The surface this binder covered was entirely helical: a patch of leucine, valine and methionine, with acidic residues along one edge and serines, histidines and an arginine along another. It belonged to an Hpt domain-containing protein from Opitutaceae.

The target sequence: MDTSPSNPPNLALAQLMDVVGPESTRDLVSTYLKEFDGLIRTMAGGDREAQHRATHALKSSSRHMGLLTLSGRLQALESRLLTPGGQITAQDLAAVTEEFNRASKPLRTFVHTGG

The starting design, a 77-residue minibinder: SAFAKLARRAFKRQRRQRKKIRKSPFLVRLNKVFYKALRRVVDDDDDGDDDDDDDDALRRFRKIFRLYDEFIDDQLN

In silico complex, binder last:
């Protein structure tokens, strides 16, 4: 589990780091972290196609970053958007944001300690 | 060269999907990161000091490309 000189926070990021290196992995993690607010804002909007694209994008990038619980929540919301009349509520968005805030802490540490 | 041909095939999907990729900062960064990794394999193989590692370089290239292709496919589909 402990790999020197930097410790990836999860298996998905360890695998990514093995393939593209630590600097590039940090760049991807940083980009993911910066994109969250904009994607959530789009999911909160009134354009269903845009909501679906944002939900799908966040689900996929969350899985690539190893945030599997968050990705699972987003998969459920994506499925709901594909159902006639299905909607994403303010409560859904709050729950996604709360999980992101919790799960992203090790990612923020990883980005800031690597350099 | 063989690497040049492989690289052209590998990024063909990226060219066809350019509009979708440009709209996503994460996908733009993903492309840059993987292209940098693939280019480094090509540059290391072409350095001229060691001619006997072509199989290792090709294996490394294919490993990087497979992960890239899986990530892009998942993001776009």
């Amino acid at each position: 589990m402990d790999t020197s000189p930097s410790n990836p926070p999860n298996l998905a990021l360890a695998q990514l780091m093995d393939v593209v290196g630590p600097e590039s992995t940090r760049d991807l993690v940083s980009t993911y972290l910066k994109e969250f607010d904009g994607l959530i804002r789009t999911m909160a909007g009134g354009d269903r196609e845009a909501q679906h694209r944002a939900t799908h994008a966040l689900k996929s990038s969350s899985r690539h970053m190893g945030l599997l619980t968050l990705s699972g929540r987003l998969q459920a919301l994506e499925s709901r958007l594909l159902t006639p009349g299905g909607q994403i509520t303010a409560q859904d968005l709050a729950a996604v944001t709360e999980e992101f805030n919790r799960a992203s802490k090790p990612l923020r540490t990883f980005v800031h300690t690597g350099g | 060269s063989a690497f040049a041909k492989l690289a052209r095939r590998a990024f063909k999907r990226q060219r066809r999907q350019r509009k979708k990729i440009r709209k996503s900062p994460f996908l733009v960064r993903l492309n840059k990161v993987f292209y940098k990794a693939l280019r480094r394999v090509v540059d290391d193989d072409d350095d001229g000091d060691d001619d006997d590692d072509d199989d290792d370089a090709l294996r490394r290239f294919r490993k990087i490309f497979r992960l890239y292709d899986e990530f892009i496919d998942d993001q776009l589909n």

Every structure and binding outcome here was computed, and none was tested by experiment.

At the start, the binder's second helix laid F26, L30, V33 and F34 across the target's nonpolar patch. Its third helix ran from target D18 and V19 to target H56, S60 and H64. Each mutant was built on and compared with the best design so far, which I'll call the baseline.

Honestly, the D74E mutant looked like a wash in the prediction. The longer acid, on the third helix, kept the salt bridge to target R63 and the hydrogen bond to S60, while trading a backbone hydrogen bond to target H56 for a hydrogen bond to H64. The exchange seemed even, and the baseline stood.

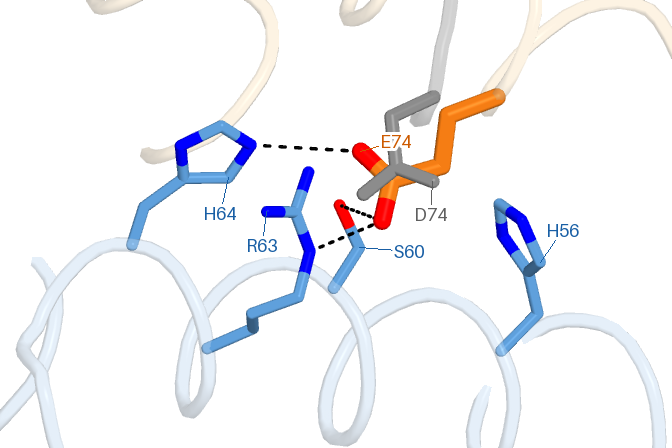
D74E, with the old side chain in gray, the new one in orange, and target H56, S60, R63 and H64 in blue. These views use one predicted model apiece and draw its polar contacts as dashes; the discussion ignores those that don't recur across predictions.

F71W, D74A and Q75L in the binder left predicted binding as it was. Alanine gave up the salt bridge to target R63, while tryptophan reached target M65 and leucine lay against target S60, S61 and H64. Added packing may have offset the lost polar contacts. None of these changes was kept.

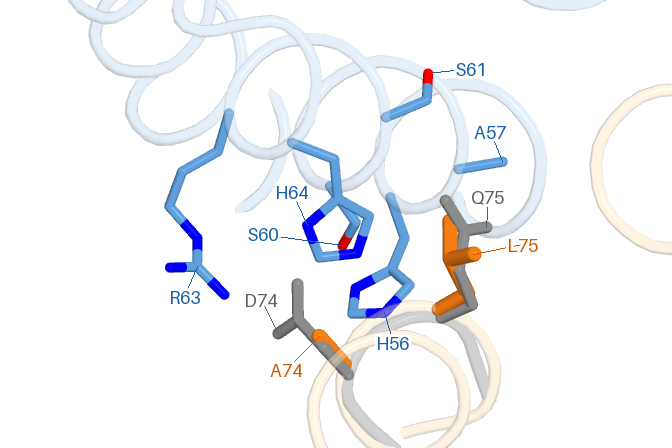
Q75L and D74A beside target H56, S60, S61, R63 and H64.

Per the model, binding after Q75E moved neither up nor down from the baseline. Glutamine's side-chain hydrogen bond to target S60 gave way to a backbone one, and the backbone bond to target H56 survived, which may be why the new charge mattered little.

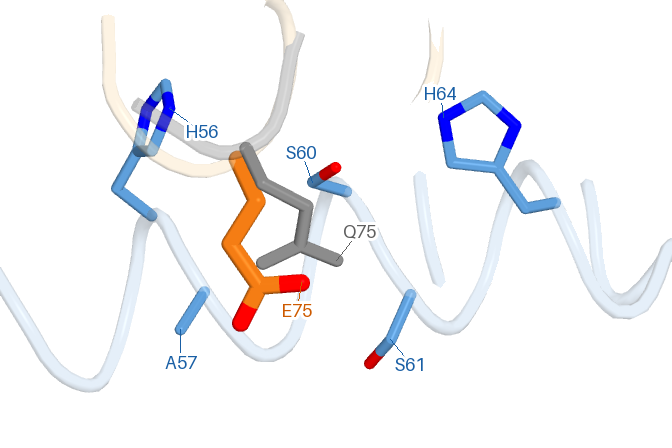
Q75E with target H56, A57, S60, S61 and H64.

The Q75T substitution was neutral for predicted affinity. Threonine, shorter but still polar, hydrogen-bonded to target S60, though the link to target H56 disappeared and binder D74 lost its own bond to that serine. Glutamine stayed.

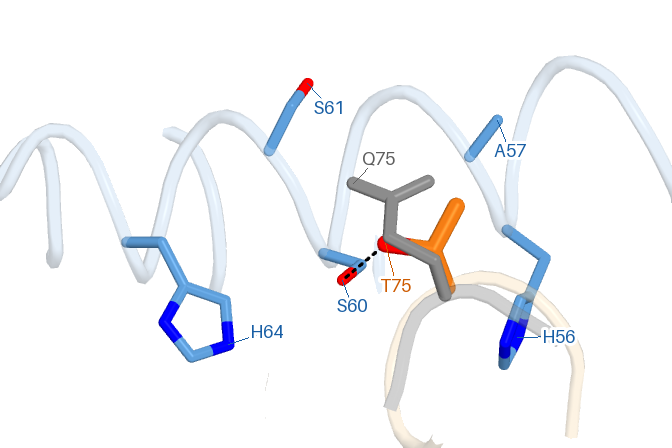
Q75T with target H56, A57, S60, S61 and H64.

The F26Y mutant, frankly, looked like an improvement in the model. On the second helix, phenylalanine had nestled among target L28, Y32, S61 and M65. Tyrosine kept those neighbours and added both packing and a hydrogen bond to target H64. My reading is that the ring still suited the nonpolar site while its hydroxyl found a polar partner. Despite some packing lost elsewhere, this became the baseline.

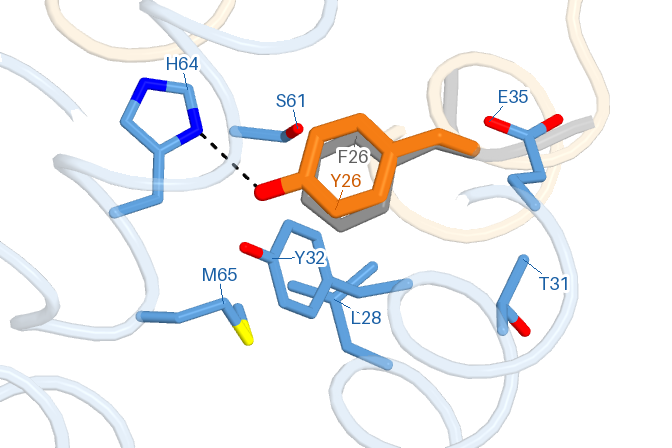
F26Y among target L28, Y32, S61, H64 and M65.

N77S in the binder made no difference to computed binding. This last residue of the chain sat in a loop and only grazed target H56 with either side chain, so there was probably little to gain or lose.

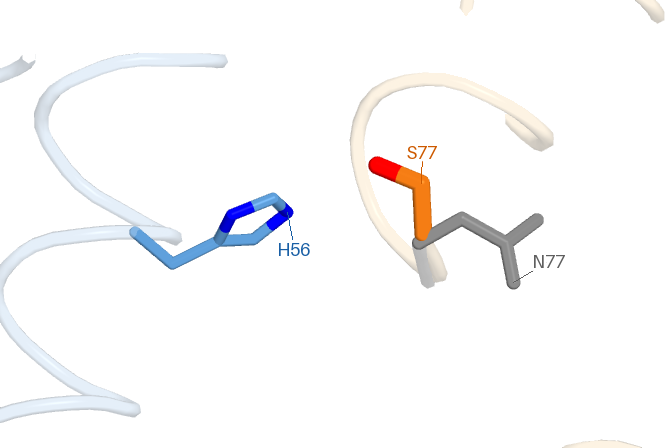
N77S near target H56.

After L27A, D54E and F71L, modelled binding moved upward. Binder positions 27 and 54, on the second and third helices, had no lasting contact with the target before or after, and leucine 71 leaned on target H64 just as phenylalanine had. Elsewhere, binder V33 picked up target L28 and binder F34 picked up target V19, while some third-helix contacts lapsed. The helices may have settled differently, but no single change could claim the credit. All three entered the baseline.

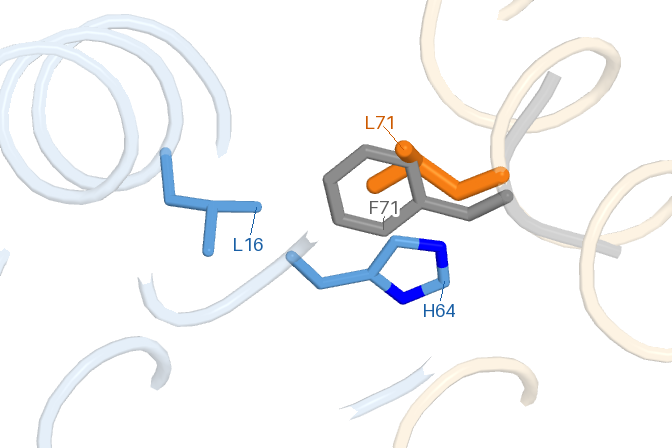
F71L with target L16 and H64.

The F34H substitution sharply reduced predicted affinity. From the second helix, phenylalanine had covered target L16, V19 and V20, whereas histidine held no consistent contact. A smaller, more polar ring was presumably a poor match for those aliphatic side chains, and F34 stayed.

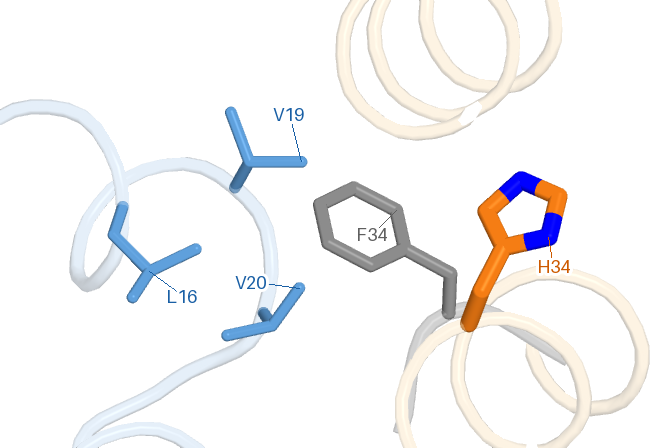
F34H with target L16, V19 and V20.

Honestly, the mutant with Y26K, L30Y and L67F looked like a long step backward in the prediction. The original residues had engaged the target around L28 and H64, and at Q15 and V19, but the mutant could not be reliably placed at all. Putting a charged lysine where the aromatic ring had sat was a plausible cause, though the changes were not separated.

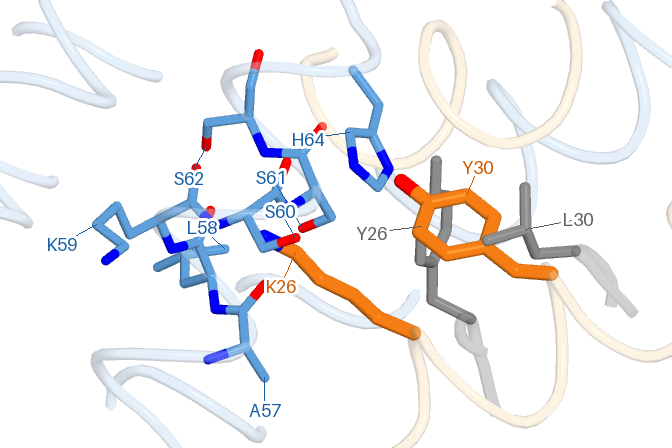
Y26K and L30Y laid onto the earlier design's pose, with target A57, S60, S61 and H64.

E54D in the binder left expected binding unchanged. Neither acid made sustained contact with the target. Because this undid one part of the earlier triple change, it suggested that the gain there had come from L27A, F71L or both. The baseline kept E54.

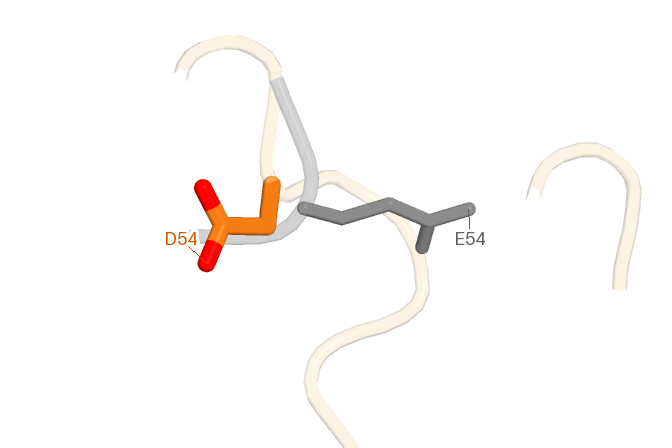
E54D, with no target residue close enough to draw.

According to the model, K63H moved binding in neither direction. The lysine, on the third helix, had formed a salt bridge with target D18, while histidine merely brushed D18 and V19. That charge pair was apparently dispensable, but with nothing gained, lysine remained.

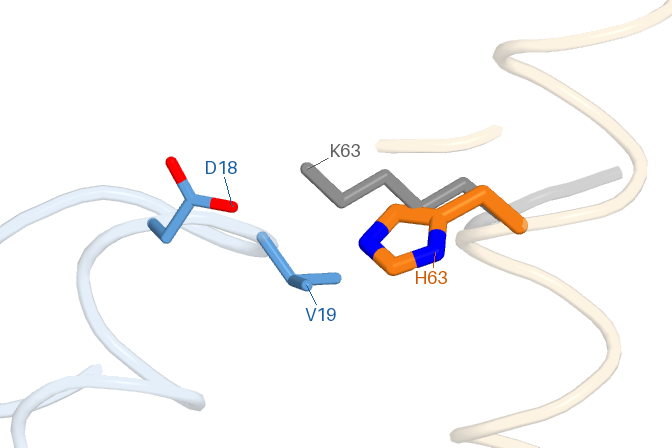
K63H beside target D18 and V19.

The Y26W, F34V and D74I substitutions together greatly reduced computed affinity. Tryptophan still made broad contact in the tyrosine's site, but valine lost touch with target L16, V19 and V20, and isoleucine could not keep the salt bridge to target R63. The loss at position 34 echoed F34H, making it my suspect, although the other changes may have contributed.

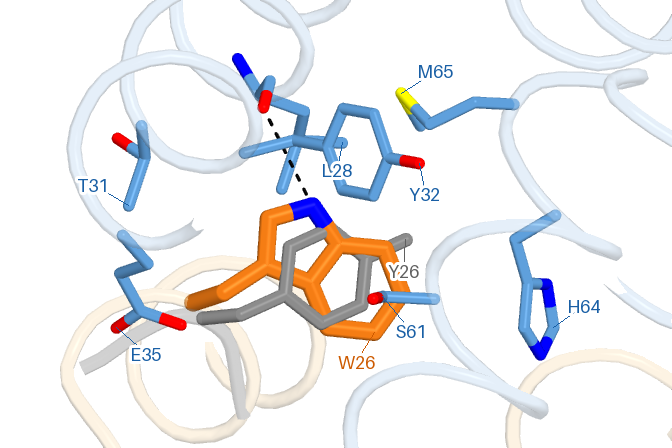
Y26W among target L28, T31, Y32, E35, S61, H64 and M65.

The mutant carrying Y26F, R29M and L30F looked, in the model, like a step backward. Position 26 lost its hydrogen bond to target H64, methionine kept arginine's packing against target D27, L28 and T31, and position 30 switched from target L28 to H64. Binder D74 and Q75 also shed hydrogen bonds, so a thinner polar network may have been the cost.

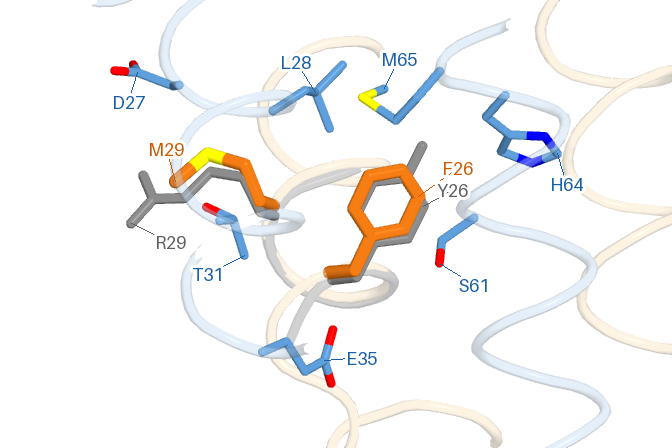
Y26F and R29M with target D27, L28, T31, E35 and H64.

Y26G, R29N and F34M in the binder weakened predicted binding severely, and no dependable bound arrangement emerged. The rings that had rested on target L28 and Y32 and on target L16, V19 and V20 were both gone, as was arginine's long reach. Probably too much packing surface had vanished at once. The baseline held.

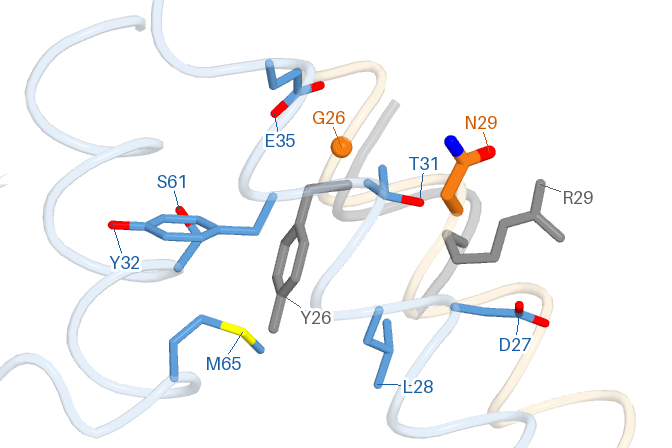
Y26G and R29N laid onto the earlier design's pose, with target D27, L28, T31, Y32 and M65.

Per the model, binding after Q75M stayed level with the baseline. Methionine gave up glutamine's hydrogen bonds to target H56 and S60 and instead lay along target A57, S60 and H64. Nonpolar contact seemed to serve about as well here, and the change was not kept.

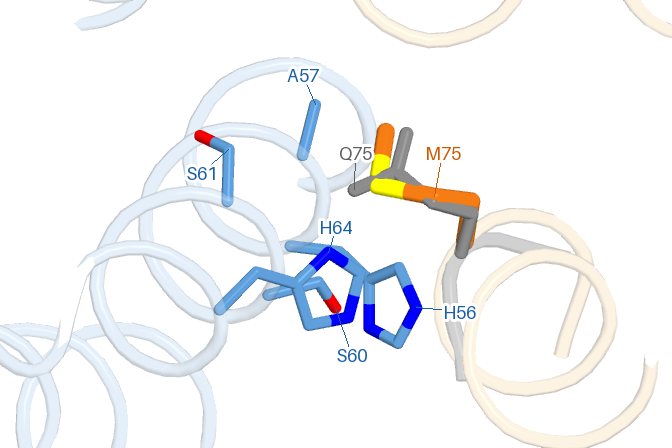
Q75M with target H56, A57, S60, S61 and H64.

The L30Y, L67Y and Q75Y substitutions lowered predicted affinity. Tyrosine 30 still met target L28, tyrosine 67 kept target V19 but lost Q15, and tyrosine 75 spread over target A57, S60, S61 and H64. Meanwhile, binder D74 lost its hydrogen bond to that histidine. The bulkier rings may have crowded the interface, though I can't single one out.

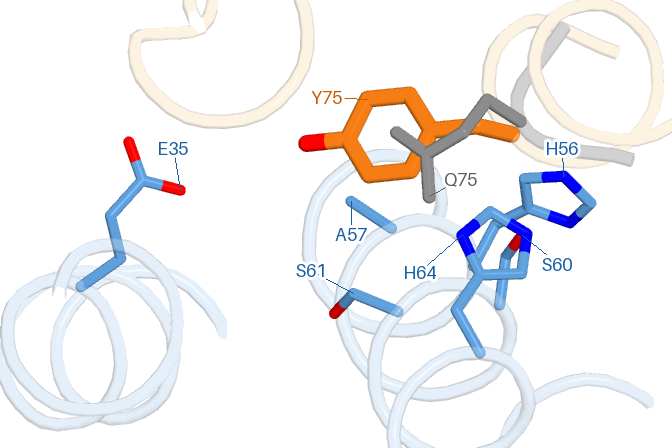
Q75Y with target E35, H56, A57, S60, S61 and H64.

Honestly, the Q14M mutant looked like an improvement in the prediction. Position 14 lay on the binder's first helix, and neither glutamine nor methionine made persistent contact with the target, so the contacts did not explain the result. The change joined the baseline.

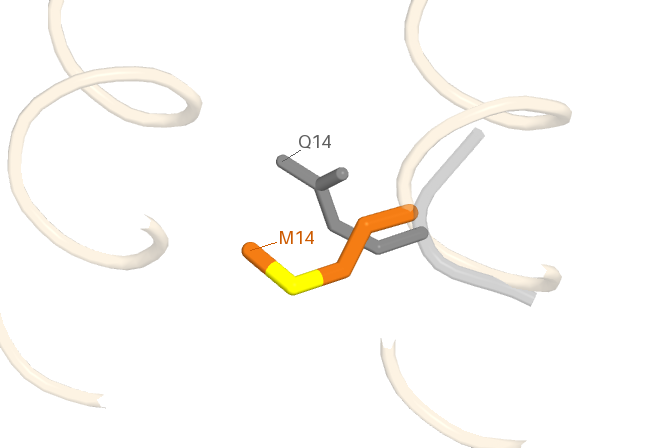
Q14M, with no target residue near enough to draw.

Q75I in the binder left modelled binding where it was. Isoleucine lost the side-chain hydrogen bond to target S60 but retained the backbone bond to target H56 and the packing against H64, which apparently sufficed. Glutamine was retained.

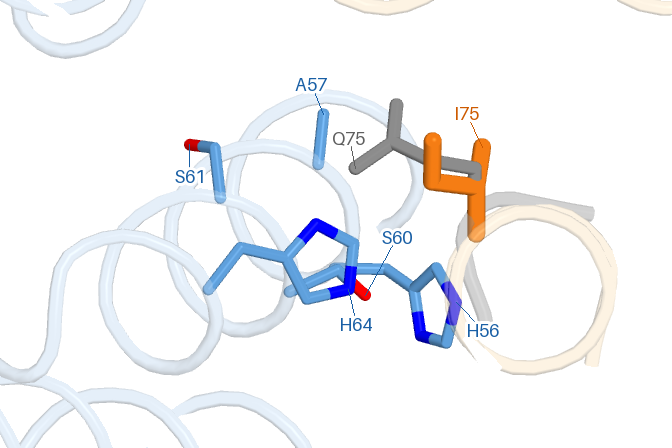
Q75I with target H56, A57, S60, S61 and H64.

That left the best design carrying Q14M, F26Y, L27A, D54E and F71L. It was predicted to bind far better than the start, with a confidently modelled interface.

Its sequence: SAFAKLARRAFKRMRRQRKKIRKSPYAVRLNKVFYKALRRVVDDDDDGDDDDDEDDALRRFRKIFRLYDELIDDQLN

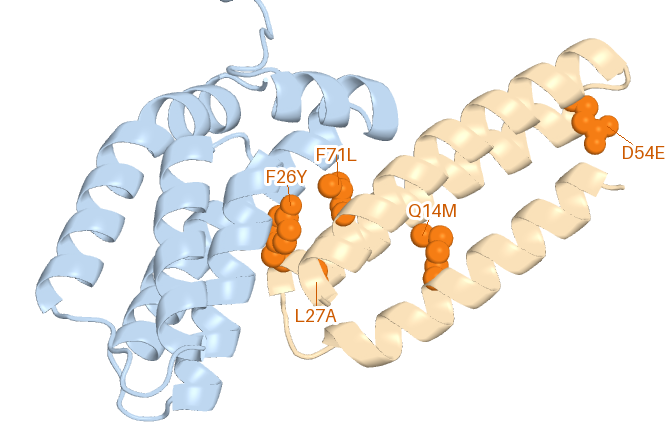
The whole final complex, with the target in pale blue, the binder in pale orange, and side chains that differ from the start as orange spheres.

So what did this target want? Above all, the predictions favored two aromatic anchors on the binder's second helix. One was tyrosine at 26, packed among target L28, Y32, S61 and M65 and hydrogen-bonded to H64. The other was phenylalanine at 34, covering target L16, V19 and V20. Around them, the favored design had leucines at binder positions 30, 67 and 71, against target L28, V19 and H64 respectively.

The polar edges were more forgiving. Binder K63 and D74 paired with target D18 and R63, yet each salt bridge was lost in a mutant that fared about the same, and binder position 75 accepted acidic, polar or aliphatic side chains. What the predictions disfavored most directly was a smaller, polar ring at 34. On the less certain evidence of combined changes, they also argued against valine or methionine there, against replacing the tyrosine at 26, and against bulky aromatics at 30 and 67.